Q: The target is the cysteine desulfuration protein SufE from Devosia: MTQPQAFQDIADNLAFLDDWEDRLNYLIELGQALPDMPETDKSAENKVKGCVSNVWLVSSVDRSSGAPVMRFRGQSDAIITKGLVAVLIALYSDRPAAEIAETDAIEWFKKVGLSEHLGMQRSNGLVAMVNRIRTEGKALS

The starting nanobody, numbered sequentially rather than by an antibody scheme, is: QLQLVESGGGLVQAGGSMRLSCAASRNIASYIMGWHRQAPGKQRELVAKIRGTETDYADSVKGRFTISRDNTKNTVYLQMNSLKVEDTAVYYCAALDMDEHKTYWGQGTQVTVSS

Co-folded model of the target and the binder:
């Protein structure tokens, strides 16, 4: 299963950046590039439960190819969490729901050494975001 | 657009040495330069990188491999000593532009270490 190019680019850049400060600045930059979200989308329904900061995820489904393909938009009011949202969108968006359900972003964050620097609150928030995305993918599979 | 061309690969006996070169199409002083490798059926892995004068290495090659750069020749080198069969891979030169956060890749050069 081929990883999306946007995610592969992020992973390649992180391999070069093993200093946490450089990695953090890169994550912040990725988050700053997230598209704005209309205030009507920042609803309780779209809010990810289990995050200390506010995180909103909006999904859509494209069935034009026969199988359900999901697309995600996301935002947060916390600078580092916005970066995490950007990484998750790069990994999960524009993929078949069945692939989304089987993709473990938590394992990747651990493998590249990002999870050990997030702290407990951000790590729990990351898990909550990933679980919501994978649950939505599973529901459509 | 930065172009990278690797050279120096080939066949070498275990315990031997080999030096790879990477010629860049423009000044490389502001890039993080690195060497990655990909063995058959495996994921590409970072082997060595250099930022200014600071170097870093994968644990599997520490003490055996040395990365260096010559900014006047726009060239990066990988000196590989005490080569092992598990070092067999395609070796790629890579450059990270810190401003654009874009990685440029060379075409790769095959290194084969025979027992």
């Amino acid at each position: 299963m081929t990883q999306p190019q946007a995610f592969q680019d992020i992973a390649d850049n992180l391999a070069f950046l093993d200093d946490w400060e450089d990695r953090l600045n890169y994550l912040i930059e990725l988050g700053q590039a997230l598209p704005d979200m209309p205030e009507t989308d920042k609803s309780a329904e779209n809010k990810v439960k289990g995050c200390v900061s506010n995180v909103w995820l909006v999904s859509s489904v494209d069935r034009s190819s026969g199988a359900p393909v999901m697309r995600f938009r996301g935002q947060s009011d916390a600078i580092i969490t916005k970066g995490l949202v950007a990484v998750l969108i790069a990994l999960y968006s524009d993929r078949p729901a069945a692939e989304i359900a089987e993709t473990d972003a938590i394992e990747w964050f651990k493998k590249v050494g990002l999870s050990e620097h997030l702290g407990m609150q951000r790590s729990n928030g990351l898990v909550a975001m990933v679980n919501r995305i994978r649950t939505e993918g599973k529901a459509l599979s | 657009q930065l172009q990278l061309v690797e050279s120096g690969g080939g066949l070498v006996q275990a315990g031997g040495s080999m030096r790879l070169s990477c010629a860049a199409s423009r000044n490389i002083a502001s890039y993080i330069m690195g060497w990655h490798r990909q063995a058959p059926g495996k994921q590409r892995e970072l082997v060595a990188k250099i930022r200014g004068t600071e170097t870093d290495y994968a644990d599997s090659v520490k003490g055996r491999f040395t990365i260096s750069r010559d900014n006047t020749k726009n060239t990066v080198y990988l000196q590989m000593n005490s080569l092992k069969v598990e070092d067999t891979a395609v070796y790629y030169c890579a450059a990270l532009d810190m401003d654009e956060h874009k990685t440029y890749w060379g075409q790769g050069t095959q290194v084969t270490v025979s027992s």

A: All structures and binding effects discussed here are predictions, not measurements.

Q: Does D56K+A94I+A95I loosen the binder's hold on the target?

A: Yes, the predicted hold is weaker, so the start remains the working design. The changes reverse a charge in CDR2 and enlarge two CDR3 alanines, but neither design has a reliable placement, so contacts cannot explain the loss.

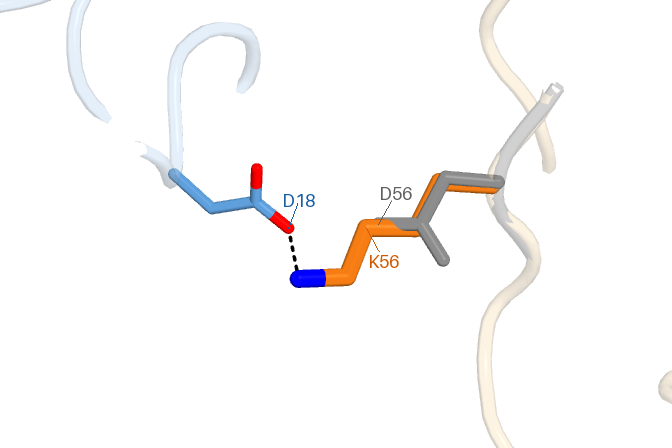
D56K near target D18, with the old binder laid onto the new pose; old side chains are gray, new ones orange and target residues blue. In every panel, a dashed line is a polar contact in that particular model; some don't hold up in repeat predictions, and the text doesn't count them.

Q: Is H101Y, in CDR3, expected to increase affinity?

A: Yes, an increase is expected, and this becomes the working design. The binder now settles into a defined position, where Y101 lies against target L17, Y26 and E29 and makes a backbone hydrogen bond to target N13. The larger ring probably covers this partly hydrophobic patch better than histidine.

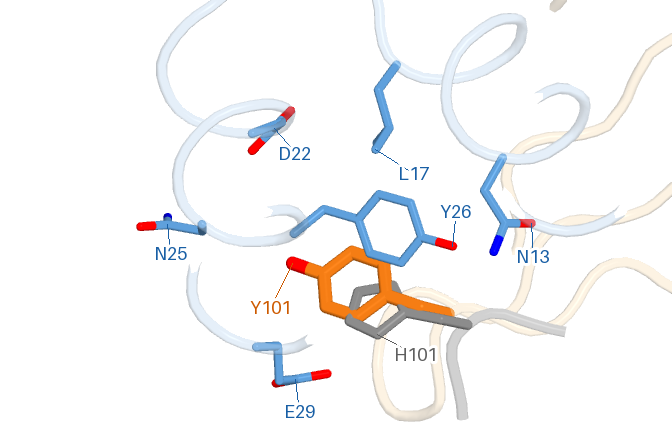
H101Y with target N13, L17, Y26 and E29.

Q: With K49Y+A94V+M98Y, would the complex be more or less stable?

A: Much less stable, by prediction. In the working design, CDR2's K49 forms a salt bridge with target D18 and hydrogen bonds to the target backbone at A15 and F16. In CDR3, A94 touches target F16, and M98 meets target L17 and D22. The variant has no dependable pose, and no single change can be blamed.

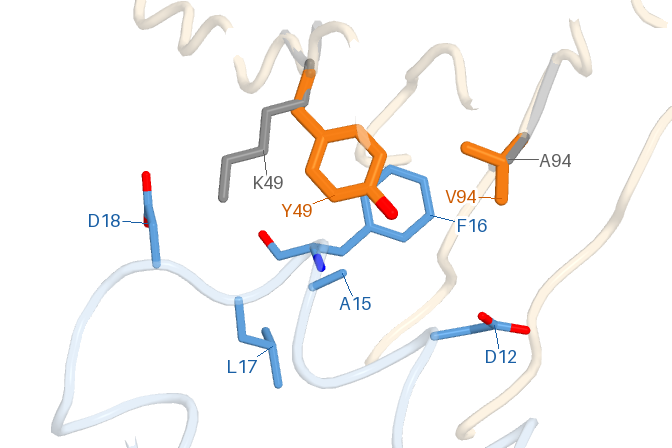
K49Y+A94V overlaid on the earlier pose, with target A15, F16 and D18.

Q: Does L96D, in CDR3, weaken the hold?

A: Yes, the modelled hold is far weaker, and the placement becomes uncertain. Binder L96 rests against target F16 and L17. Aspartate probably sacrifices that hydrophobic contact and brings a charge that is costly to bury.

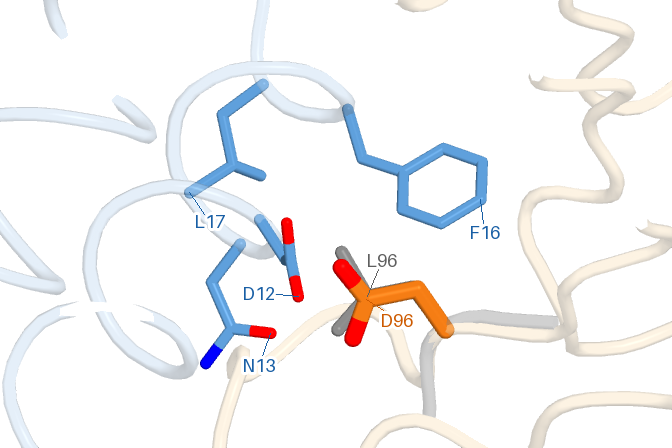
L96D overlaid on the earlier pose, beside target F16 and L17.

Q: Should Y101W raise affinity?

A: No, little change is expected, and tyrosine stays. Tryptophan keeps the backbone hydrogen bond to target N13 and meets the same L17, Y26 and E29, suggesting that either large aromatic ring serves and the tyrosine hydroxyl is dispensable.

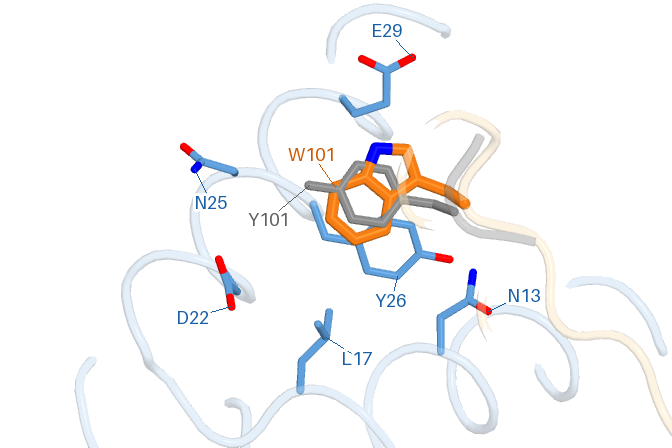
Y101W with target N13, L17, Y26 and E29.

Q: Would L96R make the complex more or less stable?

A: Less stable in the prediction, with no clear binding position. Both charges have now fared worse than leucine, though arginine less badly, which suggests that target F16 and L17 prefer a nonpolar neighbor here.

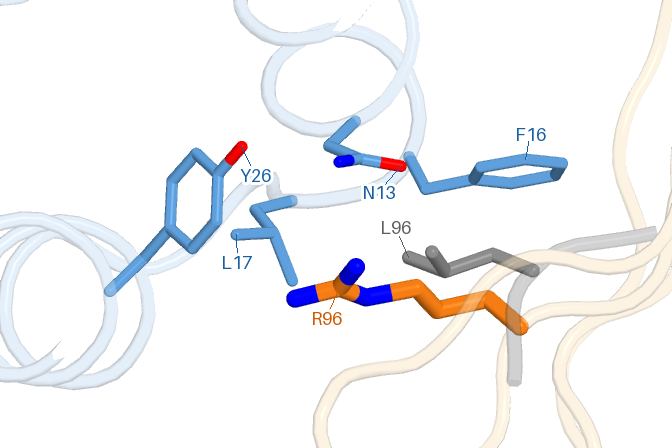
L96R with target N13, F16, L17 and Y26.

Q: Does G34L+A95I reduce the binder's grip?

A: Yes, the predicted grip drops sharply. G34 in CDR1 and A95 in CDR3 only graze target F16, and the variant cannot be placed reliably. Larger side chains might crowd the interface or disturb the nanobody itself, but such faint contacts leave the cause open.

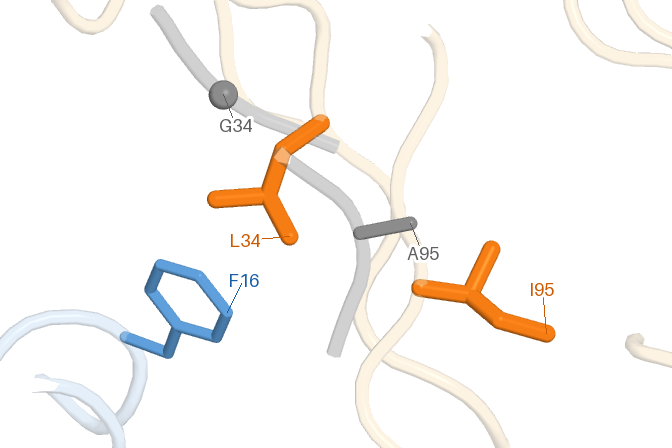
G34L+A95I near target F16.

Q: Is G34R+Y101D+T103I expected to improve affinity?

A: No, a large decrease is expected, without a settled pose. The binder loses its ring at 101 and the hydroxyl of CDR3's T103, a residue that hydrogen bonds to target N13 and touches F16. It also gains bulk and charge at 34. Any of these could contribute.

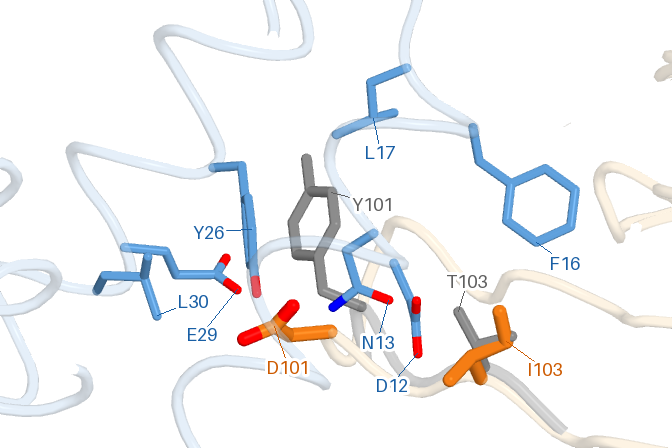
Y101D+T103I overlaid on the earlier pose, with target N13, F16, Y26 and E29.

Q: If D56T went in, would the complex gain or lose stability?

A: It is predicted to be about equally stable, so the change is not kept. Binder D56 sits near the similarly negative target D18, whereas threonine makes no lasting contact. Relieving that repulsion apparently buys little.

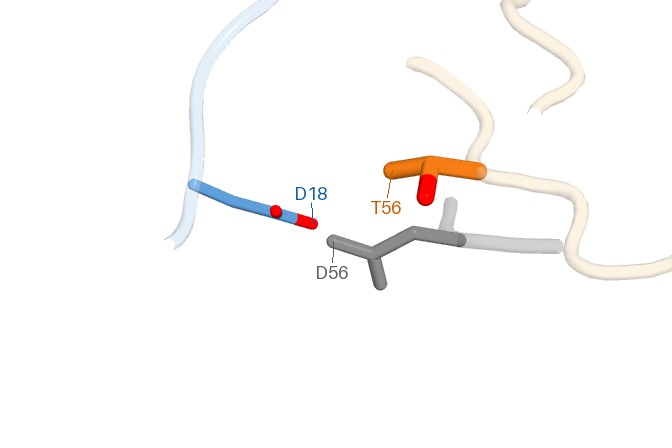
D56T near target D18.

Q: Does D56S+E100I+T103Q weaken the hold?

A: No, the computed hold is firmer, and all three changes enter the working design. Q103 retains threonine's contacts with target N13 and F16, and also reaches target D12, touching it and hydrogen bonding to its backbone. Binder L46 gains contact with target F16. S56 removes the charge near target D18, while CDR3 position 100 has no persistent contact before or after. Glutamine's reach may help, but it is not tested alone.

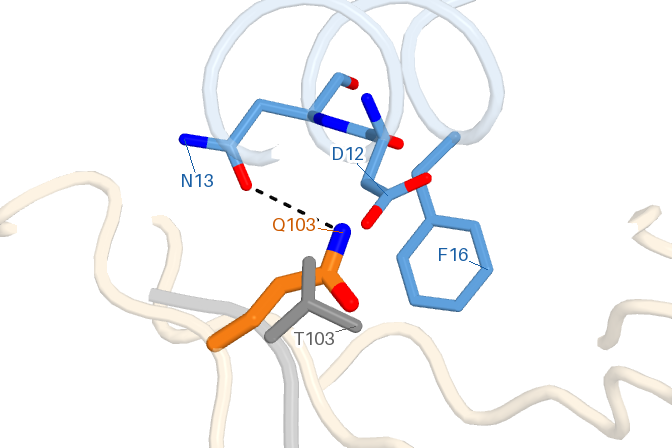
T103Q with target D12, N13 and F16.

Q: Is higher affinity expected from K49N+A94R+L96M?

A: No, about the same is expected, so the working design stands. The pose shifts. N49 still touches target F16 but loses lysine's salt bridge and hydrogen bonds. R94 trades target F16 for a hydrogen bond to N13, and M96 moves from target F16 and L17 to N13 and Y26. The framework gains contacts with target Q3 and Q5 while losing others with D12, A15 and F16. Gains and losses seem to cancel.

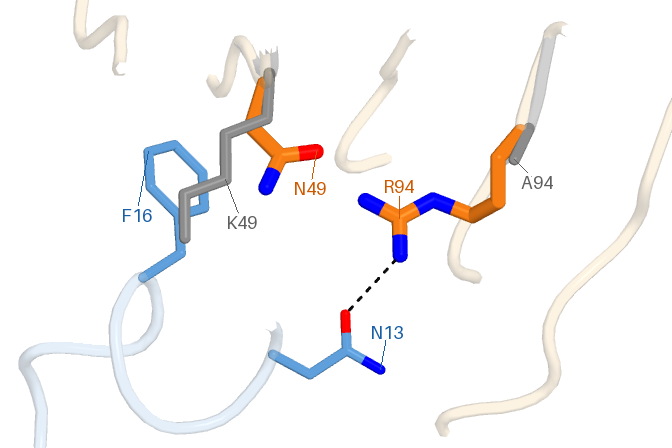
K49N+A94R with target N13 and F16, the old binder laid onto the new pose.

Q: Would G34Y+R51H+A94F leave the complex more or less stable?

A: Far less stable, as modelled, with no trustworthy placement. CDR2 gives up R51, which forms a salt bridge with target D22, and rings replace two small residues beside target F16. Crowding is plausible, though the effects cannot be separated.

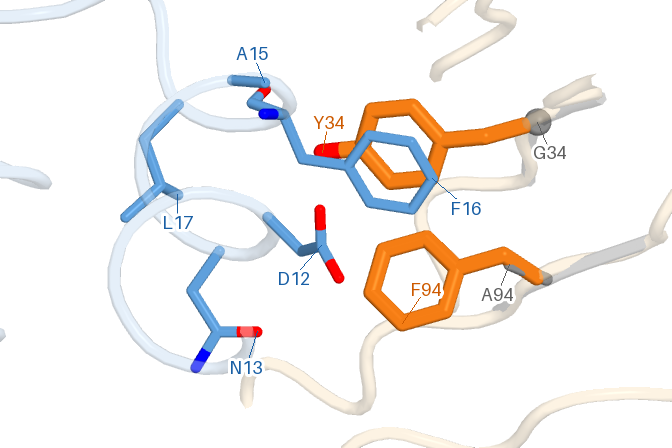
G34Y+A94F overlaid on the earlier pose, around target F16.

Q: Does R51H+Y101I loosen the grip?

A: Yes, the predicted grip is much looser and the pose uncertain. The arginine pairing with target D22 is again removed, now along with the ring against target L17, Y26 and E29. Branched isoleucine may cover that patch poorly, but either change could be responsible.

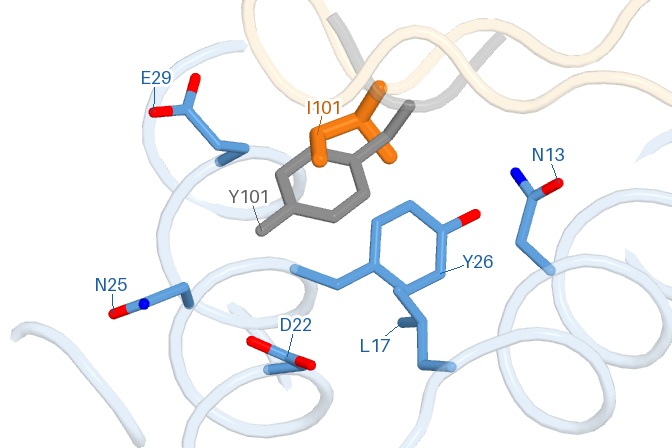
Y101I with target L17, Y26 and E29.

Q: Is L96F+Q103T expected to increase affinity?

A: Yes, a large increase is expected, making this the working design. F96 keeps leucine's contacts with target F16 and L17 and adds N13. The restored T103 hydrogen bonds to target N13 but lacks glutamine's contacts with D12 and F16. Elsewhere, binder Q43 reaches target Q3, K49 loses its hydrogen bond to target F16, and R51 loses its salt bridge with target D22. Fuller packing by the ring plausibly outweighs these losses, although L96F is not isolated.

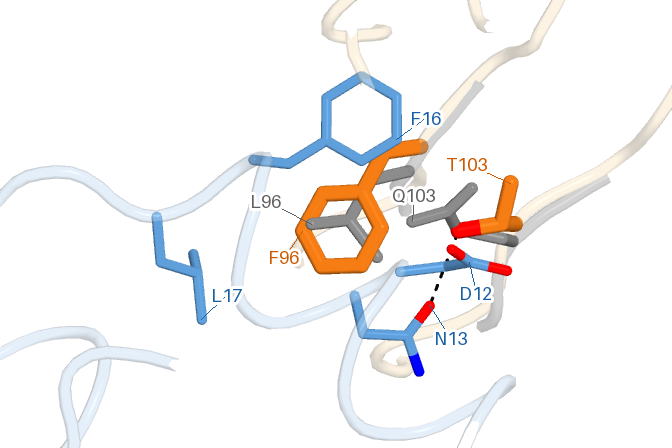
L96F+Q103T with target D12, N13, F16 and L17.

Q: With K49H+Y101T, would the complex be more or less stable?

A: Much less stable by prediction, so neither change is kept. Histidine is shorter than lysine and mostly neutral, probably a poor partner for target D18, while threonine is unlikely to span target Y26 and E29 as tyrosine does. There is no reliable pose to show which matters more.

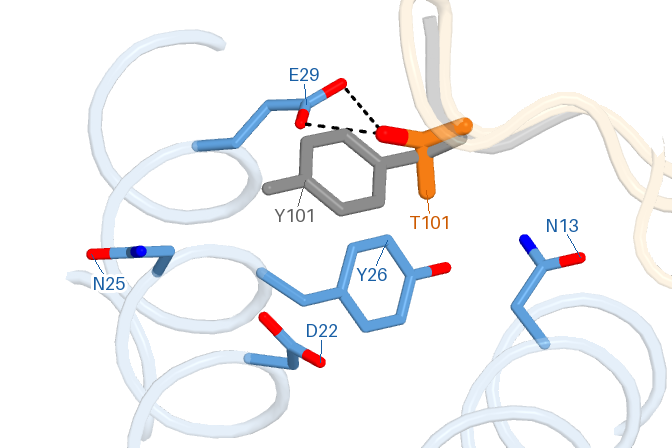
Y101T with target N13, Y26 and E29.

Q: Which design comes out best overall?

A: The one carrying D56S+L96F+E100I+H101Y, predicted to bind far better than the start, with a confidently modelled interface: QLQLVESGGGLVQAGGSMRLSCAASRNIASYIMGWHRQAPGKQRELVAKIRGTETSYADSVKGRFTISRDNTKNTVYLQMNSLKVEDTAVYYCAAFDMDIYKTYWGQGTQVTVSS

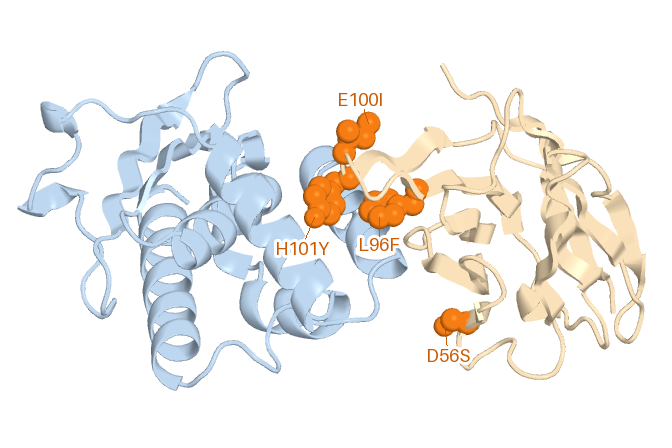
The final complex, with the target pale blue, the binder pale orange and side chains that differ from the start as orange spheres.

Q: What does this target want from a binder?

A: The predictions favor close, largely nonpolar packing around target F16 and L17. Binder I32, H36, L46, K49, A94 and F96 surround the former, while F96 and M98 cover the latter. Binder position 96 does best with a hydrophobic side chain, phenylalanine in the best design, and 101 with tyrosine or tryptophan against target Y26 and E29.

Polar contacts border this patch. Binder K49 pairs with target D18 and framework R44 with target D12, while T103 and the backbone of Y101 hydrogen bond to target N13. Positive side chains suit those acidic sites, although a shifted pose does about as well without either salt bridge. The framework also sets Q43 against target Q3 and W108, and W105 against target D12.

The predictions argue against charge at binder position 96. They also disfavor nonaromatic residues at 101 and bulk at 34 or 95, though that evidence comes only from combined changes.